# Notebook: an antibody Fv on the surface of L-dopachrome isomerase

The target had a single tryptophan, set in a loop near its C-terminal end, and the antibody's light chain already laid an aromatic side chain against it. The target was L-dopachrome isomerase from Desulfovibrionaceae. The binder was an antibody Fv, with a heavy chain (HC) and a light chain (LC).

The structures and the binding outcomes in these notes all came from a structure prediction model; none was measured.

Target sequence: MPFIKVETNVRVRDVAGSTKRLSELAAELLDKPEIYVLAVLEPEKSLIFGGTPDPAAYVTLDSIRLPEDRIPKFSAAVCAFLEKEYSIPGNRVYIAFSDIMPHRFGWDGRTF

Starting Fv, HC then LC: VH: EVQLQQSGTVLARPGASVKMSCEASGYDFTRASIHWVKQRPGQGLEWIGAINLFIDETSYIQKFKGKAKLTAVTSTTSVYMELSSLTNEDSAVYYCTLRGYNSGFAYWGQGTLVTVSA VL: EIVLTQSPVTLSVTPGDSVSLSCRASRDDFGVLHWFQQTSHESPRLLIKYASTLMSGIPSRFSGSGSGTDFTLSINSVETEDFGMYFCQQLLDASATFGGGTKLEIK

Predicted complex (target, then binder):
Amino acid sequence: MPFIKVETNVRVRDVAGSTKRLSELAAELLDKPEIYVLAVLEPEKSLIFGGTPDPAAYVTLDSIRLPEDRIPKFSAAVCAFLEKEYSIPGNRVYIAFSDIMPHRFGWDGRTF
Amino acid sequence: EVQLQQSGTVLARPGASVKMSCEASGYDFTRASIHWVKQRPGQGLEWIGAINLFIDETSYIQKFKGKAKLTAVTSTTSVYMELSSLTNEDSAVYYCTLRGYNSGFAYWGQGTLVTVSA
Amino acid sequence: EIVLTQSPVTLSVTPGDSVSLSCRASRDDFGVLHWFQQTSHESPRLLIKYASTLMSGIPSRFSGSGSGTDFTLSINSVETEDFGMYFCQQLLDASATFGGGTKLEIK
Repeated sequence: MPFIKVETNVRVRDVAGSTKRLSELAAELLDKPEIYVLAVLEPEKSLIFGGTPDPAAYVTLDSIRLPEDRIPKFSAAVCAFLEKEYSIPGNRVYIAFSDIMPHRFGWDGRTF
Repeated sequence: EVQLQQSGTVLARPGASVKMSCEASGYDFTRASIHWVKQRPGQGLEWIGAINLFIDETSYIQKFKGKAKLTAVTSTTSVYMELSSLTNEDSAVYYCTLRGYNSGFAYWGQGTLVTVSA
Repeated sequence: EIVLTQSPVTLSVTPGDSVSLSCRASRDDFGVLHWFQQTSHESPRLLIKYASTLMSGIPSRFSGSGSGTDFTLSINSVETEDFGMYFCQQLLDASATFGGGTKLEIK
């Protein structure tokens, strides 16, 4: 039940393919079926990080039952992905992780 | 193309340990999870645990915590399971299987038979 | 903890018969359900993923249906190679649970 969103000032040539790989990343990191993953890629955003418009990103990763003890490894994997895919250095990436309570996460007209 | 080759039959005594292998090929070893399943003779399938090779993390069902230990060696694309403090209850076939996040458990090793006897 | 109950435990049929195998979950935990076939002394084979999606290379006489807590595997016109064990599996997060199995045997 992951939601992952990347907001970046970088231009992305193959948005559809890149969004698919982002969806796969979330499934692999969280050990969840990709059928429950919602991935969003928002390229070409107006971003300033540390006073400069150099490549940067803000990432949101939300899920039910997010394993707290694994978050540092998730952060490292997301940063490695962004560096490989978009040439964004990890020190210009913020990631917000949220463990969503199932009764507060809606899907198909109900909650988990 | 995807193949999981498991190590051969093990004969062991009670109280010993055994380490079995699952060698993988035909996919990106670092972007998948390998799961282990126990099947005693004439019995159903029992999930033991998994190793997520992308983030190098393991998960076990409570029954197997402290009993089973999963490790991996990337250079040989191999996953290992060590079973400790063997008893007759550990006599079983042990399968490794690859979890596809879009395909389920489509690929299985051939199984490793462990026999524990005095 | 989720329990998968398969019925019947044993199903004896003649080749050519059509059959349905049941898998019932003790609750709906939003896990995904898979069906496996296991013939004697071989590894399990994935037949159907996500309750109803037939795997590549599996004969069209196999089908799956159901959602929530009640799931069915159907075999239209059983062939001699179909005899063996059938397991349902529910996968949630990193862990999995198997049903106890249904044995399909020749009458």

Numbering ran sequentially along each chain. Binder residues carry HC or LC; residues without a prefix belong to the target. The tryptophan was Trp107, beside Arg110 and Phe112. The rest of the site was strongly charged: acidic Glu24, Glu28, Asp31 and Glu34 on one side, basic Arg70 and Lys73 on another. Each round was compared with the parent, the best design up to that point.

## 1. HC Ile55 and LC Tyr50

The mutations were asparagine in place of HC Ile55 and phenylalanine in place of LC Tyr50. HC Ile55, in CDR-H2, lay against Lys73 and Phe74 and hydrogen-bonded to Lys73 through its backbone. LC Tyr50, in CDR-L2, rested on Ile35.

The predicted effect of the pair on binding was strongly negative, and the parent stayed unchanged. The model gave no trustworthy placement for either new side chain. Polar asparagine probably suited the contact with Phe74 less well than isoleucine, but the round could not separate the two mutations.

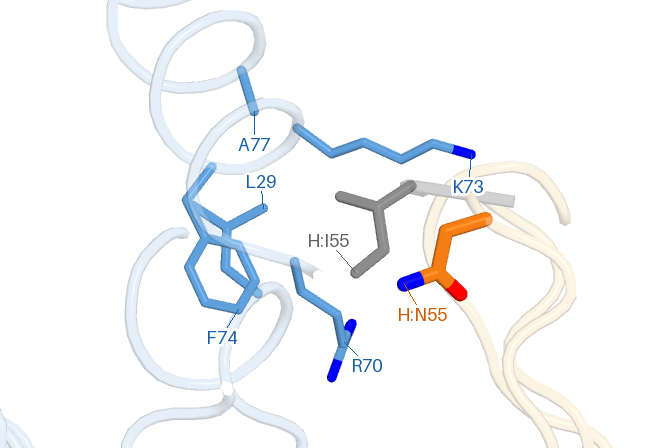
Close-up of asparagine in place of HC Ile55, with the old side chain in gray, the new one in orange and target residues Leu29, Arg70, Lys73, Phe74 and Ala77 in blue. These views use one predicted model apiece and draw its polar contacts as dashes; some don't hold up in repeat predictions, and the text doesn't count them.

## 2. HC Arg99

The mutation was glutamate in place of HC Arg99. In CDR-H3, this arginine lay against Asp31 and its side chain hydrogen-bonded to the Asp31 backbone.

By the model's reckoning, the glutamate variant was about as good a binder as the parent, which was kept. HC Glu99 had no lasting contact with the target, and HC Tyr101 lost its backbone-to-backbone hydrogen bond with Glu34. An acidic residue near Asp31 would be expected to cost something, so the contacts did not explain the even result.

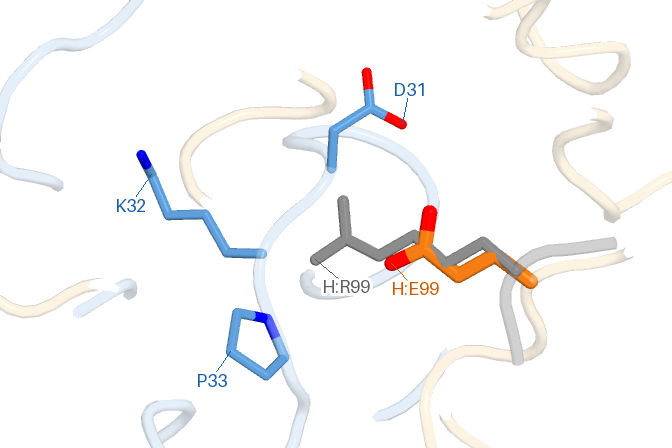
Close-up of glutamate in place of HC Arg99, with target residues Asp31, Lys32 and Pro33.

## 3. HC Phe54 and HC Tyr101

Isoleucine replaced HC Phe54 and glycine replaced HC Tyr101. The phenylalanine, in CDR-H2, covered Leu25, Glu28 and Leu29. The tyrosine, in CDR-H3, lay over Ala27, Glu28 and Asp31, hydrogen-bonded to Asp31, and paired backbone to backbone with Glu34.

The predicted change in binding was essentially none, and the parent stayed. HC Ile54 kept Glu28 and Leu29 but not Leu25, while HC Gly101 only grazed Glu28. Salt bridges from HC Glu57 to Arg70 and from LC Asp93 to Arg65 also disappeared. So many losses without a predicted penalty remained unexplained.

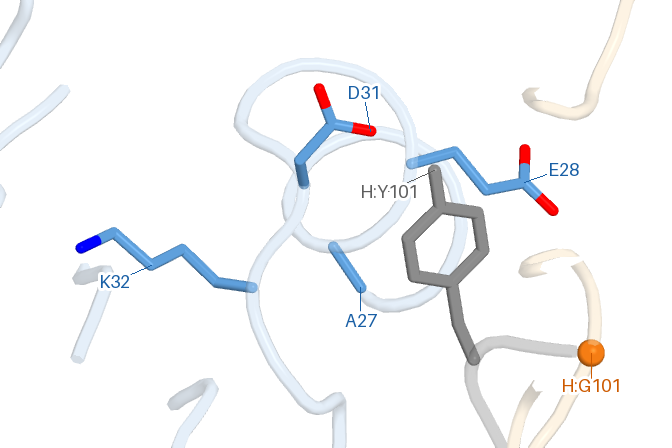
Close-up of glycine in place of HC Tyr101, with target residues Ala27, Glu28, Asp31 and Lys32.

## 4. HC Arg31

This round tested asparagine in place of HC Arg31 alone. The CDR-H1 arginine lay against Glu28 and formed a salt bridge with it.

The asparagine variant was predicted to bind less well than the parent, which was retained. HC Asn31 made only slight contact with Glu28, and the HC Tyr101 backbone bond to Glu34 was lost. The likely reason was charge: asparagine is neutral and cannot form a salt bridge with glutamate.

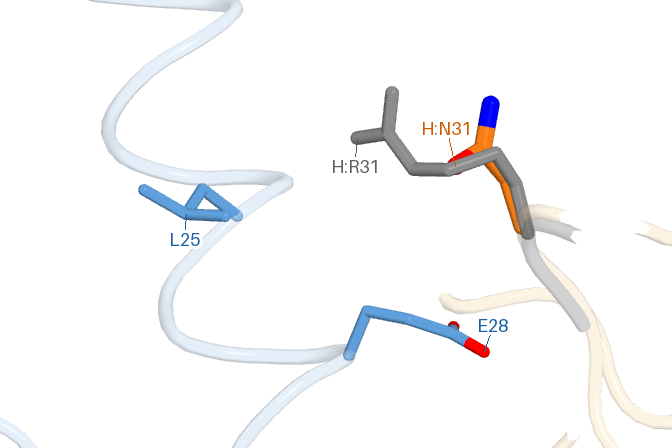
Close-up of asparagine in place of HC Arg31, with target residues Leu25 and Glu28.

## 5. HC Arg31, HC Ser59 and LC Ala94

Three mutations came together: proline in place of HC Arg31, leucine in place of HC Ser59, and serine in place of LC Ala94. HC Arg31 held its salt bridge with Glu28, HC Ser59 in CDR-H2 hydrogen-bonded to Arg70, and LC Ala94 in CDR-L3 touched Asp31.

For engagement of the target, the predicted outcome was a large loss, so the parent carried on. No new contacts could be read reliably. Proline removed the positive charge facing Glu28 and leucine could not replace the serine's side-chain hydrogen bond; either may have contributed.

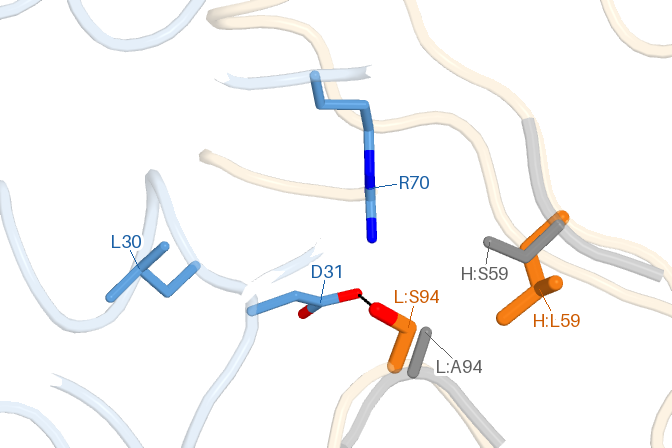
Close-up of serine in place of LC Ala94 and leucine in place of HC Ser59, with target residues Leu30, Asp31 and Arg70.

## 6. HC Ser33, HC Phe54 and LC Phe30

The mutations were alanine in place of HC Ser33, tyrosine in place of HC Phe54, and leucine in place of LC Phe30. HC Ser33, in CDR-H1, hydrogen-bonded to Asp31. HC Phe54 covered Leu25, Glu28 and Leu29. LC Phe30, in CDR-L1, lay against Trp107, Arg110 and Phe112, with a backbone hydrogen bond to Tyr36.

With all three introduced, the predicted affinity for the target fell, and the parent was unchanged. HC Ala33 was left with a faint touch on Asp31; HC Tyr54 kept all three neighbors; LC Leu30 kept its backbone bond, Trp107 and Phe112 but lost Arg110. HC His35 and HC Arg99 gained polar contacts with Asp31, while HC Asn52 exchanged its Asp31 bond for one to the Leu29 backbone. HC Tyr101 again lost its backbone bond to Glu34. The lost serine hydrogen bond and the smaller, non-aromatic leucine were both plausible causes.

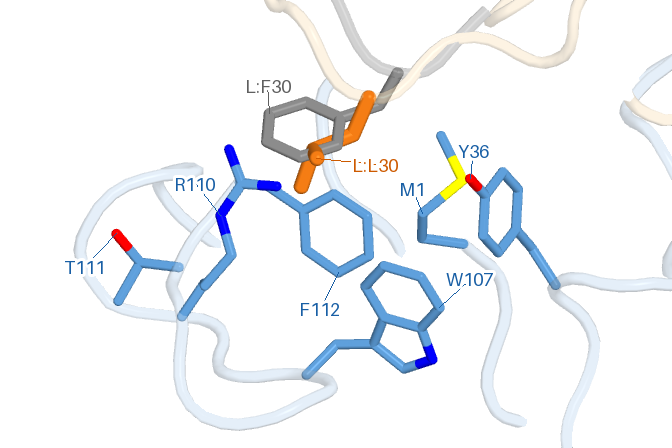
Close-up of leucine in place of LC Phe30, with target residues Met1, Tyr36, Trp107, Arg110, Thr111 and Phe112.

## 7. HC Phe54, HC Glu57 and LC Val32

Glycine replaced HC Phe54, glutamine replaced HC Glu57, and phenylalanine replaced LC Val32. HC Phe54 sat on Leu25, Glu28 and Leu29. HC Glu57, in CDR-H2, bridged both Arg70 and Lys73. LC Val32, in CDR-L1, nestled against Pro33, Ile35 and Tyr36.

The combined effect on predicted binding was strongly negative; the parent remained. The new side chains had no dependable positions. Neutral glutamine could not keep the two salt bridges, a likely cost, though the trio was never separated.

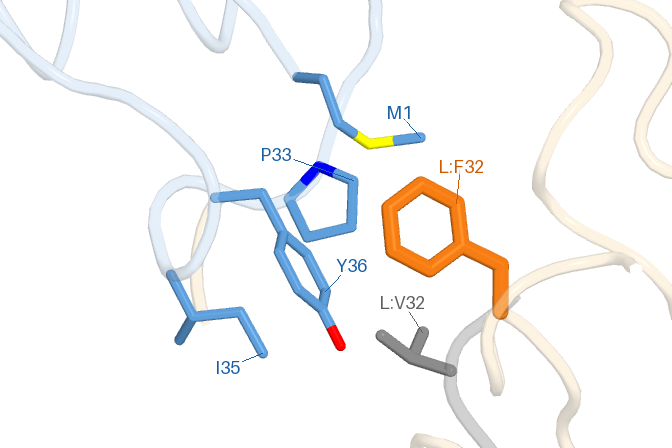
Close-up of phenylalanine in place of LC Val32, with target residues Met1, Pro33, Ile35 and Tyr36.

## 8. LC Asp28 and LC Ala94

The mutations were valine in place of LC Asp28 and histidine in place of LC Ala94. The CDR-L1 aspartate formed a salt bridge with Arg110, and the alanine touched Asp31.

By the model's reckoning, this variant was a weaker binder than the parent, which was kept. LC Val28 found no stable partner, LC His94 still lay against Asp31, and HC Arg99 gained a salt bridge with Asp31. The missing charge pair with Arg110 was the likelier cause.

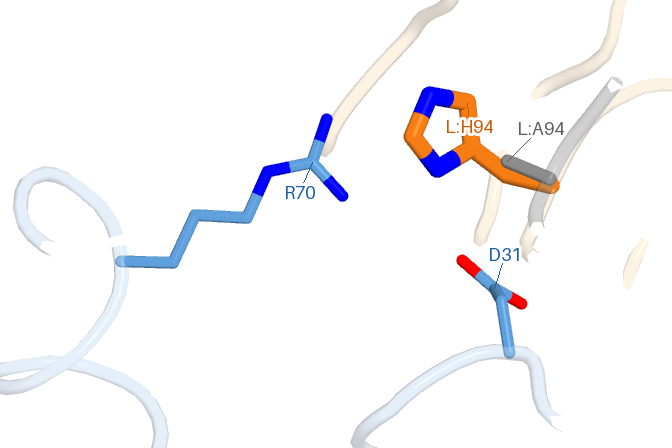
Close-up of histidine in place of LC Ala94, with target residues Asp31 and Arg70.

## 9. HC Ile55, HC Tyr101 and LC Asp28

Methionine replaced HC Ile55, phenylalanine replaced HC Tyr101, and glutamate replaced LC Asp28. These positions met, in turn, Lys73 and Phe74; Ala27, Glu28, Asp31 and Glu34; and Arg110.

The predicted change in binding was a large decrease, and the parent stood. With no reliable placement of the new residues, the cause stayed open. Phenylalanine lacks the hydroxyl needed for tyrosine's side-chain hydrogen bond to Asp31, but glycine at the same position had come through round 3 without a predicted penalty.

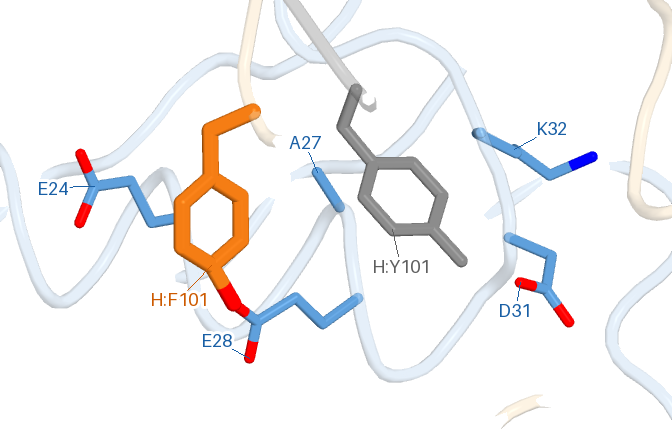
Close-up of phenylalanine in place of HC Tyr101, with target residues Glu24, Ala27, Glu28, Asp31 and Lys32.

## 10. HC Ser33 and LC Phe30

Valine replaced HC Ser33 and serine replaced LC Phe30. The first had hydrogen-bonded to Asp31; the second had covered Trp107, Arg110 and Phe112.

This pair was predicted to bind far less well than the parent, which did not change. The new contacts could not be resolved. Small, polar serine cannot offer the aromatic surface of phenylalanine, and valine cannot supply the serine's side-chain hydrogen bond; their shares were unknown.

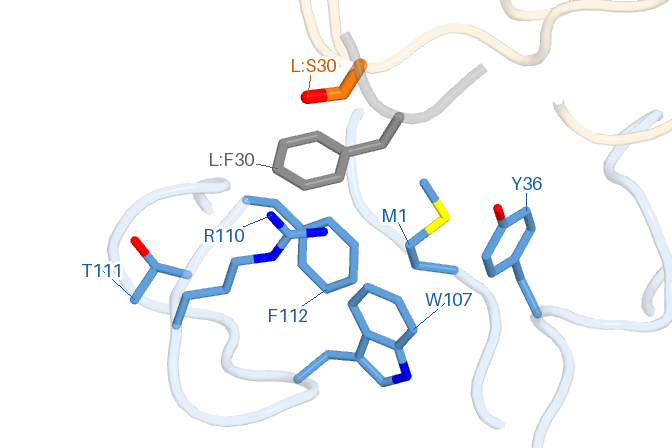
Close-up of serine in place of LC Phe30, with target residues Met1, Tyr36, Trp107, Arg110, Thr111 and Phe112.

## 11. LC Ala94

Leucine replaced LC Ala94, with nothing else altered. The small alanine touched Asp31.

For engagement of the target, the predicted outcome was an improvement, and LC Leu94 entered the parent. It met the same residue, Asp31. Its larger side chain probably covered more surface there, although the contacts themselves showed no new partner.

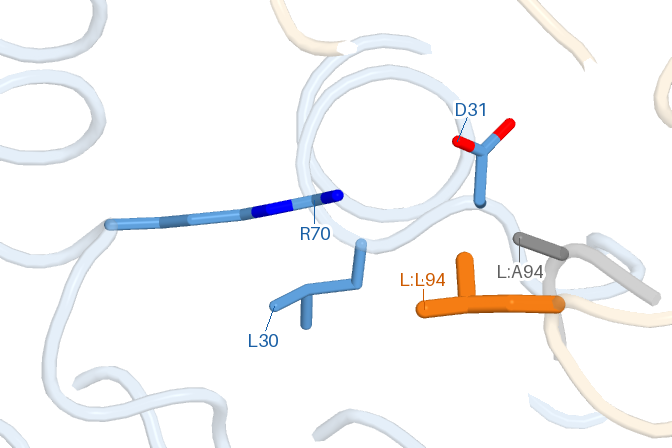
Close-up of leucine in place of LC Ala94, with target residues Leu30, Asp31 and Arg70.

## 12. LC Asp28

On the LC Leu94 parent, tyrosine replaced LC Asp28, the residue bridged to Arg110.

With this mutation introduced, the predicted affinity fell, and the parent was left alone. LC Tyr28 lay against Arg110, and LC Leu92 gained contact with Tyr36, but HC Tyr101 lost its contacts with Ala27 and Asp31. Contact without a negative charge was probably a poor substitute for the salt bridge.

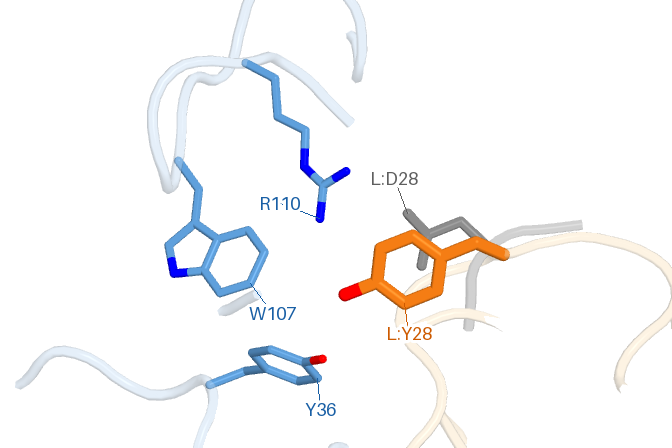
Close-up of tyrosine in place of LC Asp28, with target residues Tyr36, Trp107 and Arg110.

## 13. HC Phe54 and LC Ser95

Arginine replaced HC Phe54 and proline replaced LC Ser95. The phenylalanine covered Leu25, Glu28 and Leu29; the CDR-L3 serine had no steady target contact.

The predicted effect on binding was positive, and both mutations joined the parent. HC Arg54 gave up the two leucines but formed a salt bridge with Glu28, while HC Arg31 gained one with Glu24. Added positive charge beside this acidic helix was the likely reason. LC Pro95 still touched nothing steadily, though its share was not tested.

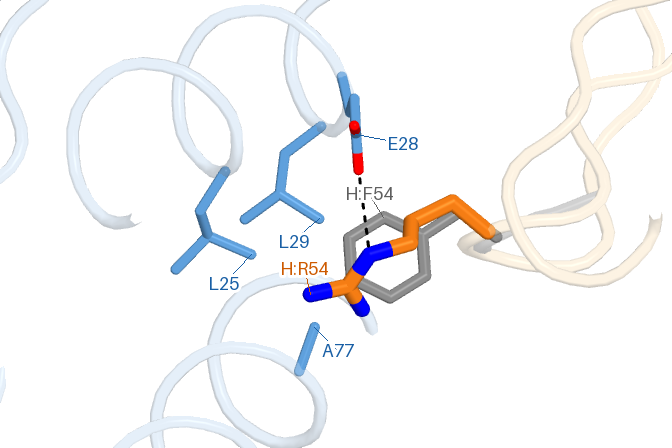
Close-up of arginine in place of HC Phe54, with target residues Leu25, Glu28, Leu29 and Ala77.

## 14. HC Arg99 and LC Leu94

Tyrosine replaced HC Arg99 and serine replaced LC Leu94. In this parent, HC Arg99 only brushed Asp31, Lys32 and Pro33, while LC Leu94 lay firmly against Asp31.

By the model's reckoning, the double variant was a weaker binder than the parent, so neither mutation was kept. HC Tyr99 brushed the same three residues, LC Ser94 lost its steady contact, and HC Ser59 lost its hydrogen bond to Arg70. The shorter serine side chain was a likely contributor.

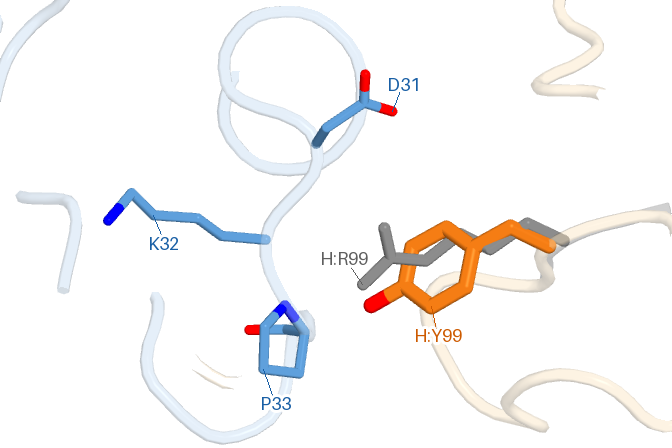
Close-up of tyrosine in place of HC Arg99, with target residues Asp31, Lys32 and Pro33.

## 15. HC Gly100, HC Asn102 and LC Tyr50

Asparagine replaced HC Gly100, lysine replaced HC Asn102, and phenylalanine replaced LC Tyr50. HC Gly100 had no steady contact, HC Asn102 in CDR-H3 hydrogen-bonded to Glu34, and LC Tyr50 lay on Pro33 and Ile35.

The predicted change in binding was an increase, and all three mutations were carried forward. HC Lys102 formed salt bridges with Glu24 and Glu34, LC Phe50 kept both of its neighbors, and HC Arg54 regained Leu25. HC Asn100 still had no steady partner. The lysine's positive charge, paired with two glutamates, was the most plausible reason, but it was not isolated.

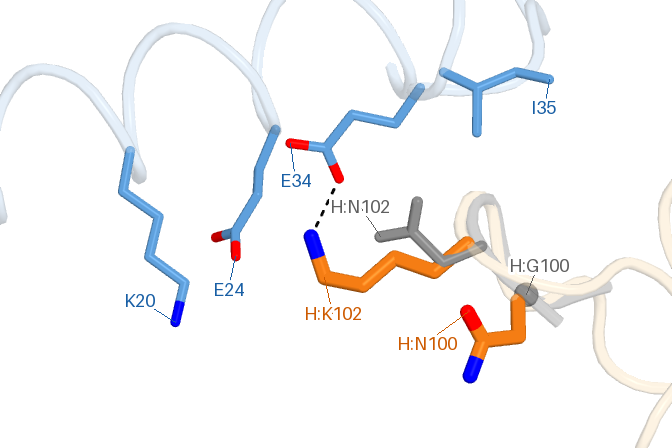
Close-up of lysine in place of HC Asn102 and asparagine in place of HC Gly100, with target residues Lys20, Glu24, Glu34 and Ile35.

## The best design

The last parent was the overall best, predicted to bind far better than the starting Fv. It carried HC Arg54, HC Asn100, HC Lys102, LC Phe50, LC Leu94 and LC Pro95.

Final Fv, HC then LC: VH: EVQLQQSGTVLARPGASVKMSCEASGYDFTRASIHWVKQRPGQGLEWIGAINLRIDETSYIQKFKGKAKLTAVTSTTSVYMELSSLTNEDSAVYYCTLRNYKSGFAYWGQGTLVTVSA VL: EIVLTQSPVTLSVTPGDSVSLSCRASRDDFGVLHWFQQTSHESPRLLIKFASTLMSGIPSRFSGSGSGTDFTLSINSVETEDFGMYFCQQLLDLPATFGGGTKLEIK

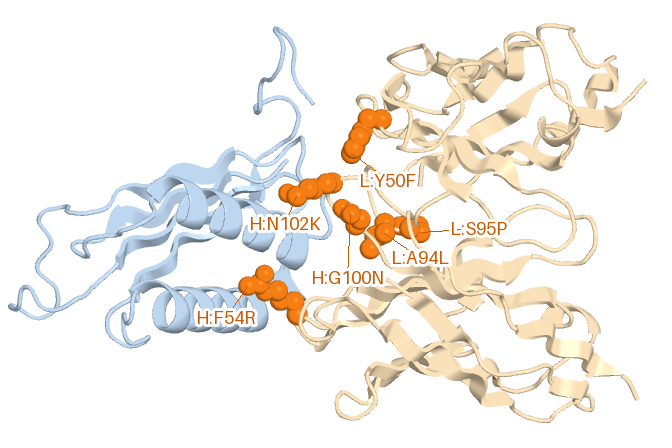
The whole final complex, with the target in pale blue, the binder in pale orange, and the side chains that differ from the start as orange spheres.

## What this target wants from a binder

The predictions favored matching the target's charges. Against Glu24, Glu28 and Glu34, they favored positive side chains at HC 31, 54 and 102. The evidence was cleanest at HC 31, where asparagine alone lowered predicted binding; the predicted gains with HC Arg54 and HC Lys102 came in company. Against Arg70 and Lys73, HC Glu57 formed salt bridges, and its neutral replacement appeared only in a combination predicted to bind far less well. Against Arg110, LC Asp28 was best left alone: tyrosine by itself was predicted to be worse, and valine and even glutamate appeared only in losing combinations.

Elsewhere, shape and polarity seemed to matter. LC 94 favored leucine over alanine against Asp31. LC 30 probably needed its aromatic ring near Trp107, and HC 55 a branched hydrophobic residue against Phe74, though every replacement there was tested in company. HC Ser33 was also safer kept for its hydrogen bond to Asp31. LC Phe50 appeared in both a poor and a good combination, so it could not be judged alone. In the predictions, HC 99 tolerated glutamate, and HC 101 gave mixed results.

The predictions advised against removing charges that already had partners, and against trading LC Phe30 for something small and polar. One blemish remained in the final design: LC Arg27 sat close to Arg65, like charge near like, and no round tested a change there.